Editing a Nanobody Against Cytochrome c Oxidase Subunit 6B1

The target is subunit 6B1 of cytochrome c oxidase, the last enzyme of the mitochondrial respiratory chain. The site is a mostly helical surface that mixes hydrophobic and charged side chains. Structures and outcomes here are all predictions, with no binding measurements behind them.

The target sequence: MAEDMETKIKNYKTAPFDSRFPNQNQTRNCWQNYLDFHRCQKAMTAKGGDISVCEWYQRVYQSLCPTSWVTDWDEQRAEGTFPGKI

The starting binder, a nanobody of 125 residues: QVQLQESGGGLVQAGGSLRLSCAASGRTIDDYFMGWFRQAPGKEREFVATIYGGGGTTYYTDSVKGRFTISRDNAKNTVYLQMNSLKPDDTAVYYCAAHPNYFLIRSGSEGGGYWGQGTQVTVSS

Numbering is sequential along each chain, not by an antibody scheme. At the start, the binder's CDR1 loop reaches the target's E75, A78 and E79 and also its Q41, T45 and I51. CDR2 meets the target's T45, while CDR3 spans its F37, Q41, Y61 and the stretch from I51 to Q58. Every edit is to the binder, and each design is built on and compared with the reference, the best design so far.

What happens when R27Y in CDR1, G54N in CDR2 and Y102F in CDR3 are made together? The design ranks far lower. In the reference, R27 forms salt bridges with the target's E75 and E79, G54 has no steady contact, and Y102 lies against the target's I51 while hydrogen bonding to its Q41 through the backbone. The edited binder cannot be placed reliably, and no single edit can be blamed.

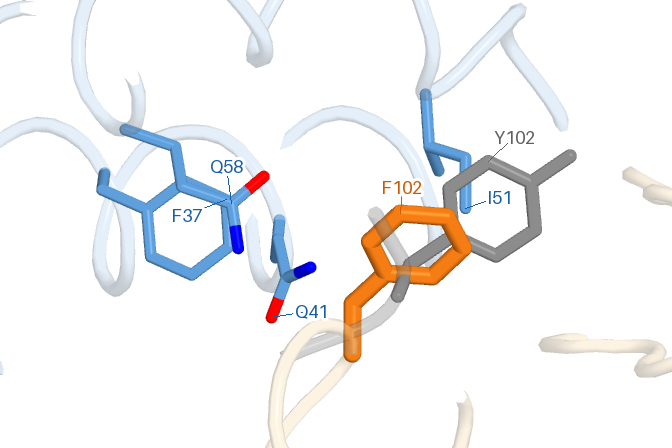
Y102F beside the target's F37, Q41, I51 and Q58, with the old side chain gray, the new one orange and target residues blue. Here and below, any dashes link polar atoms that lie close in one sampled model; the text goes by what most predictions agree on, which may be fewer bonds.

How do F33I in CDR1, Y59F in CDR2 and Y102R fare? They come out behind in the prediction, and the binder sits differently. Position 33 leaves the target's Q41, T45 and I51 for its W56. Position 59, which only grazed the target's G49 and I51, now meets its N25, Q26 and N29, and R102 finds no lasting partner. Losing two aromatic rings near the target's I51 may loosen the original arrangement.

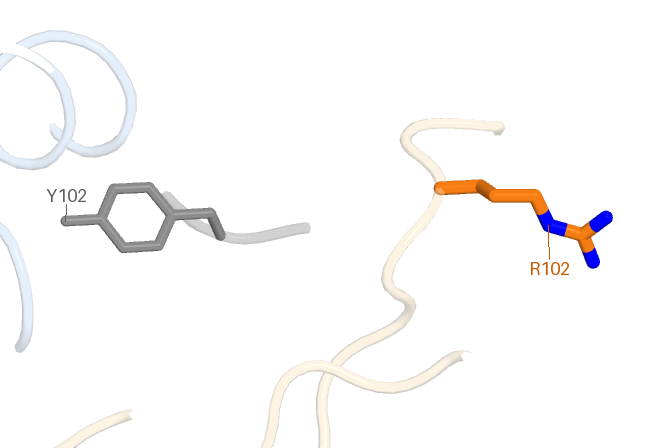
Y102R, with the old binder laid onto the new pose and no target residue close enough to draw.

What about Y59V with the CDR3 edits F103L and L104Y? This design underperforms badly in silico, with no dependable placement. Y59 and L104 are peripheral in the reference, but F103 nestles among the target's F37, I51, S52, C54, E55 and Q58. Leucine keeps the hydrophobic character without the broad, flat ring, making it a plausible but unproven cause.

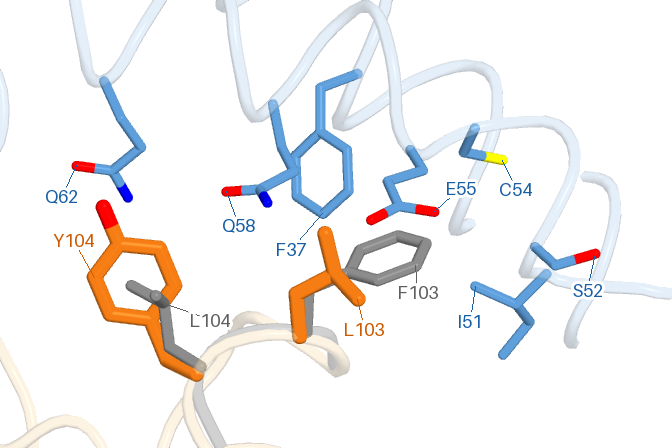
F103L and L104Y laid onto the earlier pose, near the target's F37, I51, E55, Q58 and Q62.

Do Y59L, Y102Q and F103Y change the picture? The design ranks much lower, and its position is uncertain. Besides altering peripheral Y59, it puts a polar amide where a ring touched the target's I51 and adds a hydroxyl to the ring beside the target's F37. Either could disturb this hydrophobic patch.

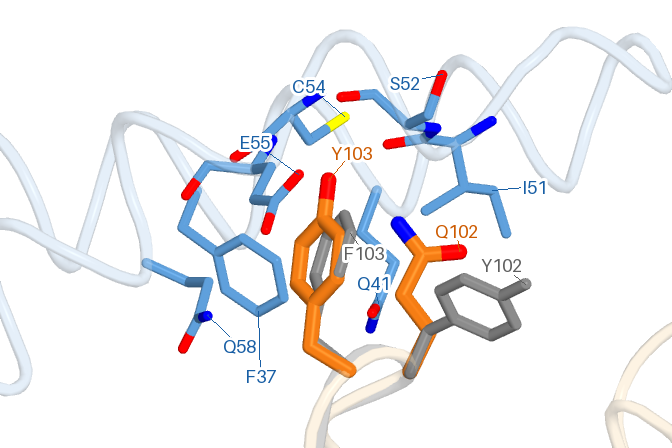
F103Y and Y102Q laid onto the earlier pose, near the target's F37, Q41, I51 and Q58.

What does F103Y do alone? It comes out far behind in the prediction. One added hydroxyl is enough to leave the model without a reliable complex. The space between the target's F37, I51 and Q58 probably lacks room, or a hydrogen-bond partner, for a polar tip on the ring.

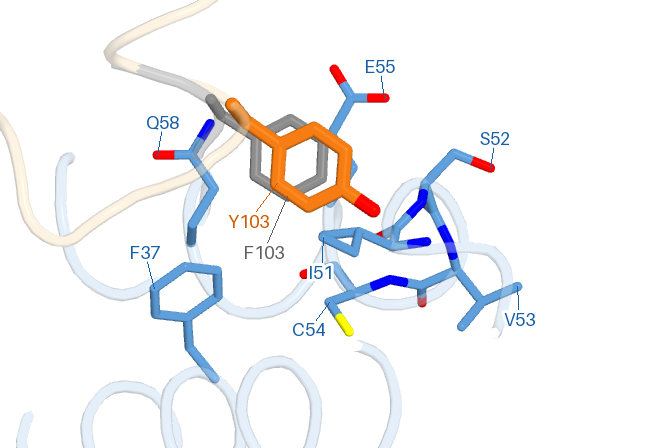
F103Y laid onto the earlier pose, among the target's F37, I51 to E55, and Q58.

Where does R27N lead when joined by P100H and L104D in CDR3? It leads to a far lower rank and an unresolved placement. Asparagine cannot make R27's salt bridges, histidine replaces a rigid proline whose backbone bonds to the target's Q41, and aspartate brings negative charge to where L104 brushed the target's Q58 and Q62. These effects cannot be separated.

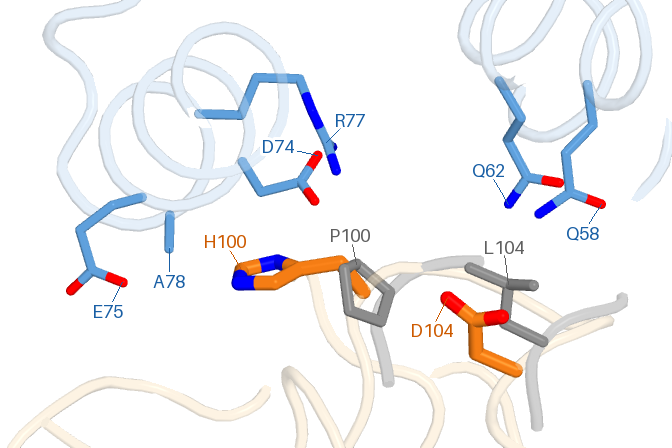
P100H and L104D with the target's Q58, Q62, D74, E75, R77 and A78.

How does P100F perform by itself? It ranks about level, and the reference stays. The backbone hydrogen bond to the target's Q41 survives, as suits a bond that does not use the side chain, and the new ring rests against the target's D74, R77 and A78. The contacts do not explain why this extra surface brings no gain.

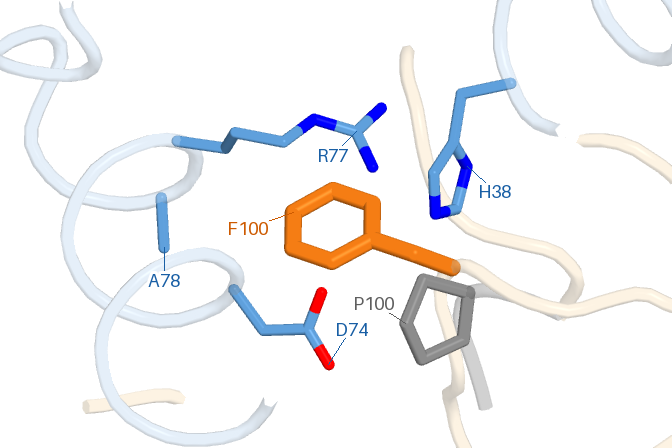
P100F beside the target's H38, D74, R77 and A78.

What follows from Y52W in CDR2 with N101F and Y114T in CDR3? The design underperforms by a wide margin in silico and cannot be positioned with confidence. In the reference, Y52 leans on the target's T45, Y114 skims its E75, and N101 touches its F37 while hydrogen bonding to its Y61. Phenylalanine cannot make that side-chain bond, and either enlarged residue might crowd the interface.

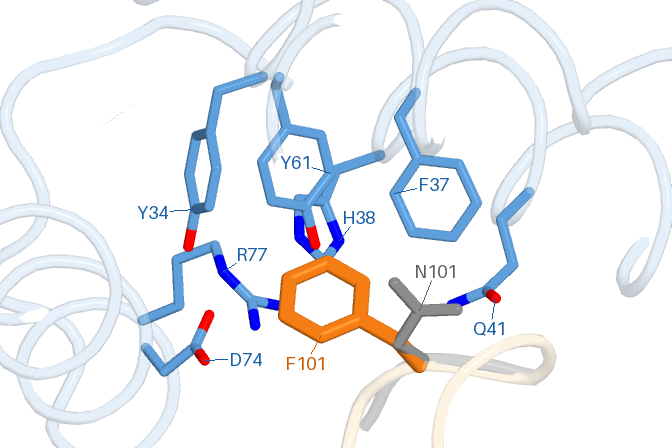
N101F laid onto the earlier pose, near the target's F37, H38, Q41 and Y61.

How does the combination of Y59L, N101D and Y102R compare? It ranks far lower, with no trustworthy complex. Aspartate has nearly the shape of asparagine, but it is charged and loses the amide's hydrogen-bond donor. Together with arginine, it brings charge to positions that touched the target's hydrophobic F37 and I51, which may be costly.

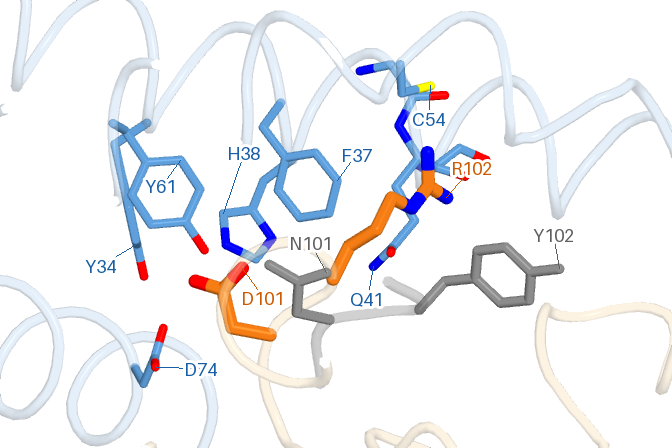
N101D and Y102R laid onto the earlier pose, near the target's F37, H38, Q41 and Y61.

And Y52I with N101F and Y102R? The design falls far behind in the prediction, its placement unsettled. It removes the rings that met the target's T45 and I51, along with the amide beside the target's Y61. Since N101 is never edited alone, its importance remains an inference.

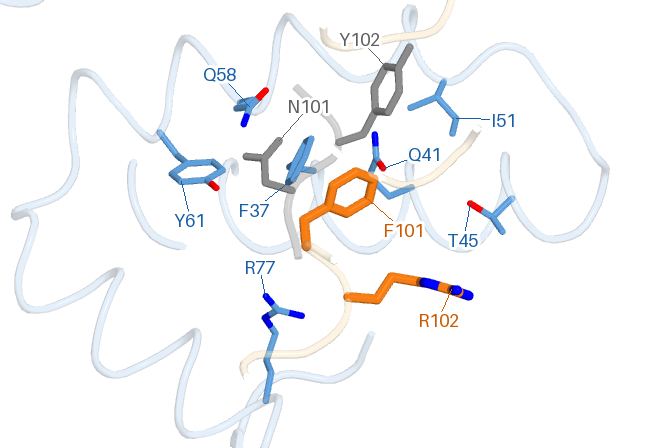
N101F and Y102R with the target's F37, Q41, T45, I51, Q58, Y61 and R77.

What is the effect of R27E alone? It ranks much lower, and the binder has no clear position. Arginine paired with the target's E75 and E79 and touched its A78. Glutamate would face those acidic residues with a like charge, so repulsion is a likely explanation.

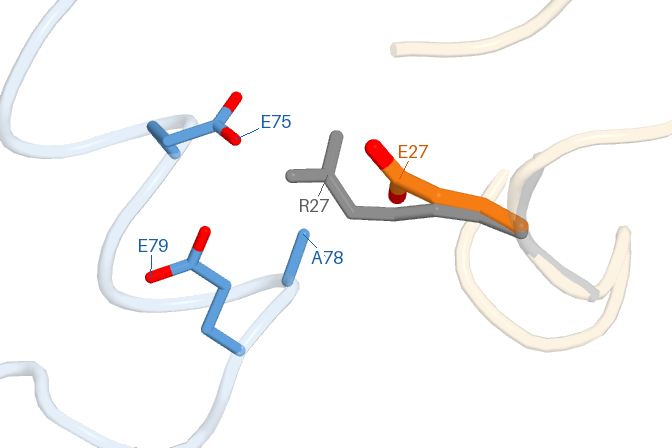
R27E laid onto the earlier pose, beside the target's E75, A78 and E79.

What comes of L104K, S107E and G112S, all in CDR3? The design outperforms the reference in silico and replaces it, carrying these edits forward. L104 only brushed the target's Q58 and Q62, whereas K104 lies against Q62, and a long chain with a charged tip suits such a polar edge. Positions 107 and 112 have no steady target contact before or after, but might influence the loop's shape, so lysine cannot take sole credit.

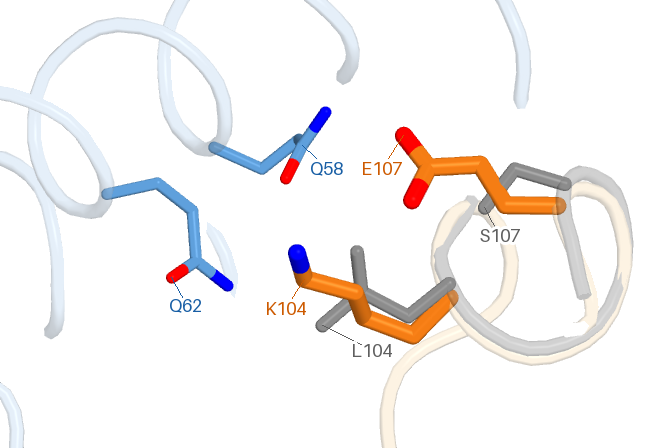
L104K and S107E with the target's Q58 and Q62.

How do F33W, the CDR2 edit T57R and Y102F do on this reference? They rank far lower, and no reliable placement emerges. F33 sits against the target's Q41, T45 and I51, while T57 just reaches its T45. Tryptophan and arginine are both bulkier than the residues they replace and may overfill that region.

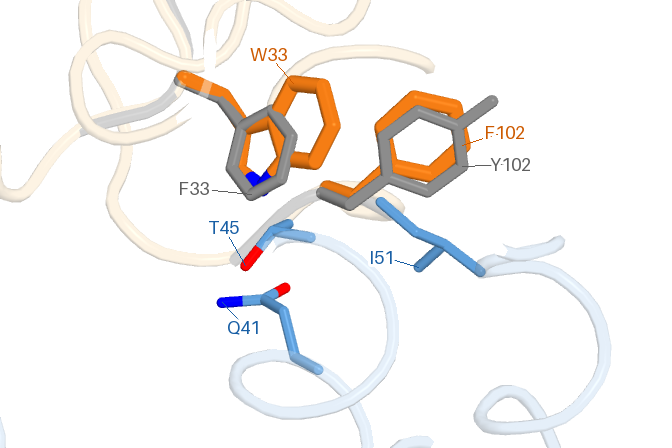
F33W and Y102F laid onto the earlier pose, beside the target's Q41, T45 and I51.

What if the edits are F33M, Y102T and F103L? The design underperforms heavily in silico, with an uncertain complex. All three original rings touch the target's I51. A flexible methionine, a short threonine and a branched leucine probably cannot rebuild the surface they present together.

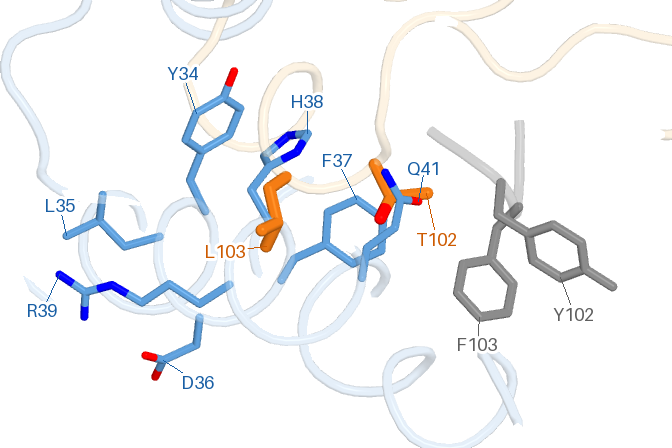
F103L and Y102T laid onto the earlier pose, with the target's Y34 to R39 and Q41.

What does R27Y do on its own? It comes out ahead in the prediction and joins the reference. The salt bridges to the target's E75 and E79 disappear, and the tyrosine lies against its A78 and E79. Nearby, the binder's D31 gains a salt bridge with the target's R77, and the binder's Y32 touches the target's A78 and hydrogen bonds to the backbone of its D74. The binder's F103 loses touch with the target's C54.

A neutral ring seems to let CDR1 settle more broadly against this helix. Position 27 therefore need not be positive, even though a negative charge fares poorly. The opening design also contained R27Y, which shows how little a group of edits says about any one member.

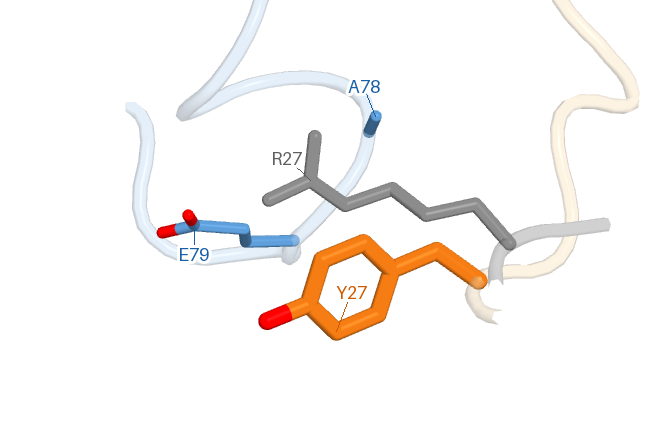
R27Y beside the target's A78 and E79, with the old binder laid onto the new pose.

What happens with G54N, T57S and Y102F? The design ranks lower, and the reference stands. Position 54 still has no steady contact. Serine keeps the hydrogen bond that T57 now makes to the backbone of the target's T45, and F102 keeps its contacts with the target's Q41 and I51. These contacts do not explain the drop, though glycine may permit a loop shape that asparagine hinders.

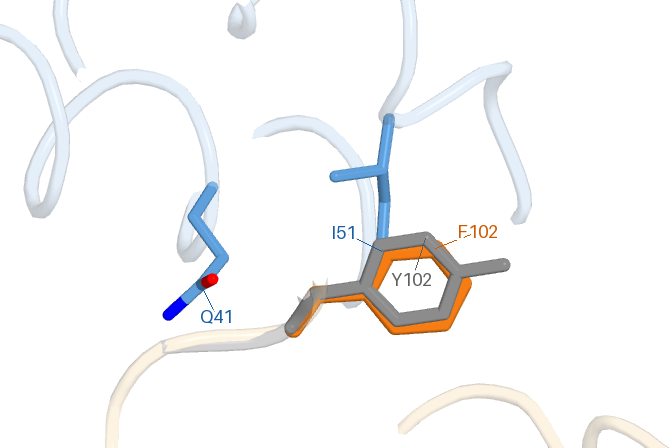
Y102F beside the target's Q41 and I51.

And if T57S and Y102F come with I29L in CDR1? This design ranks higher and becomes the reference, with all three edits kept. L29 touches the target's A78, as isoleucine did. S57 retains its hydrogen bond and also rests against the target's T45, while F102 preserves the contacts with the target's Q41 and I51, so the tyrosine hydroxyl looks dispensable. The contrast with the previous design comes from adding L29, retaining G54, or both.

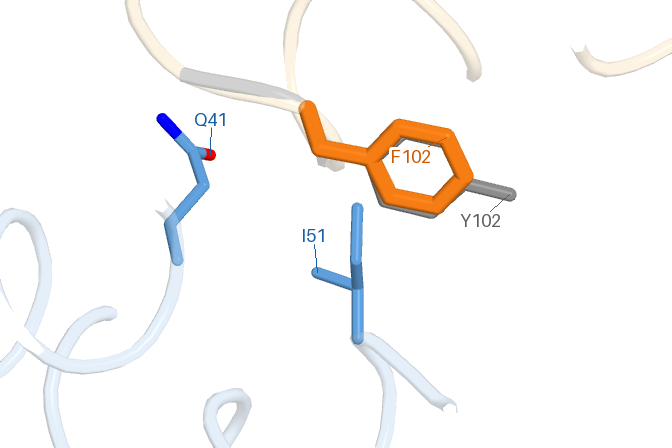
Y102F with the target's Q41 and I51.

What do Y27N, F33T and F103N produce together? They come out far behind in the prediction, without a credible placement. Small polar side chains replace the rings that met the target's A78 and E79, its T45 and I51, and its F37. Much of the close fit is presumably lost with them.

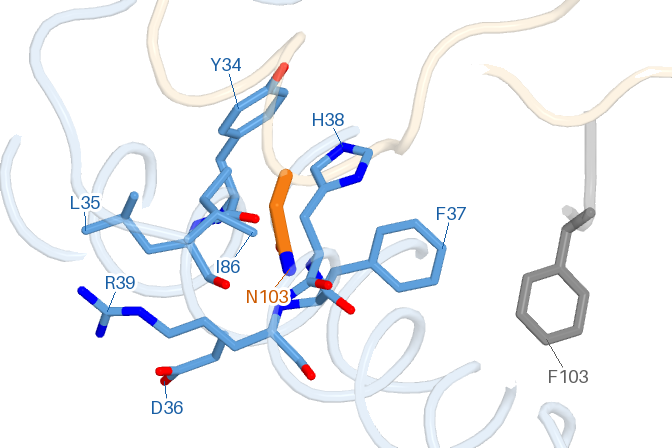
F103N laid onto the earlier pose, with the target's Y34 to R39 and I86.

The best design overall carries R27Y, I29L, T57S, Y102F, L104K, S107E and G112S. It ranks far higher than the start, and its interface is predicted with confidence.

Its sequence: QVQLQESGGGLVQAGGSLRLSCAASGYTLDDYFMGWFRQAPGKEREFVATIYGGGGSTYYTDSVKGRFTISRDNAKNTVYLQMNSLKPDDTAVYYCAAHPNFFKIREGSEGSGYWGQGTQVTVSS

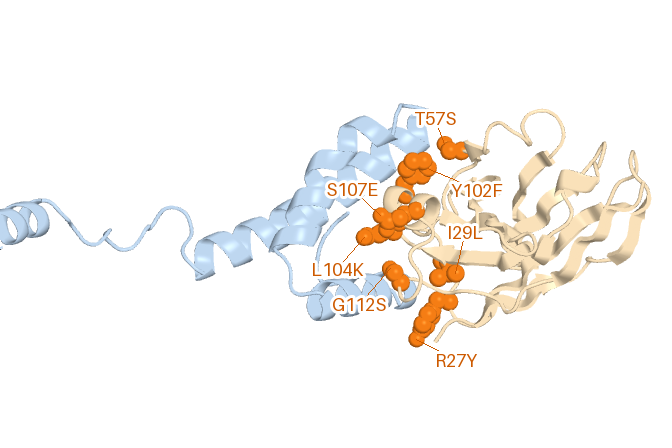
The final complex, with the target pale blue, the binder pale orange and side chains that differ from the start as orange spheres.

Against this target, the predictions favor aromatic rings around its I51 and F37: phenylalanine at binder positions 33 and 103, and phenylalanine or tyrosine at 102. They favor keeping the binder's N101 to bond with the target's Y61, and the backbone bonds from binder positions 100 and 102 to the target's Q41. Position 100 accepts proline or phenylalanine. In CDR2, the favored design has Y52 and a small hydroxyl-bearing residue at 57 against the target's T45, with Y59 on the target's I51.

In CDR1, the predictions favor tyrosine at 27 and hydrophobic leucine at 29 against the target's A78, with the binder's Y32 bonding to the backbone of the target's D74 and the binder's D31 pairing with the target's R77. Lysine at binder position 104 is favored only as part of a group.

The clearest binder edits to avoid, each tested alone, are tyrosine at 103 and glutamate at 27. With less certainty, since they appear only in combinations, the predictions also disfavor replacing F33 or N101, removing the ring at 52, 102 or 103, and putting asparagine at 54.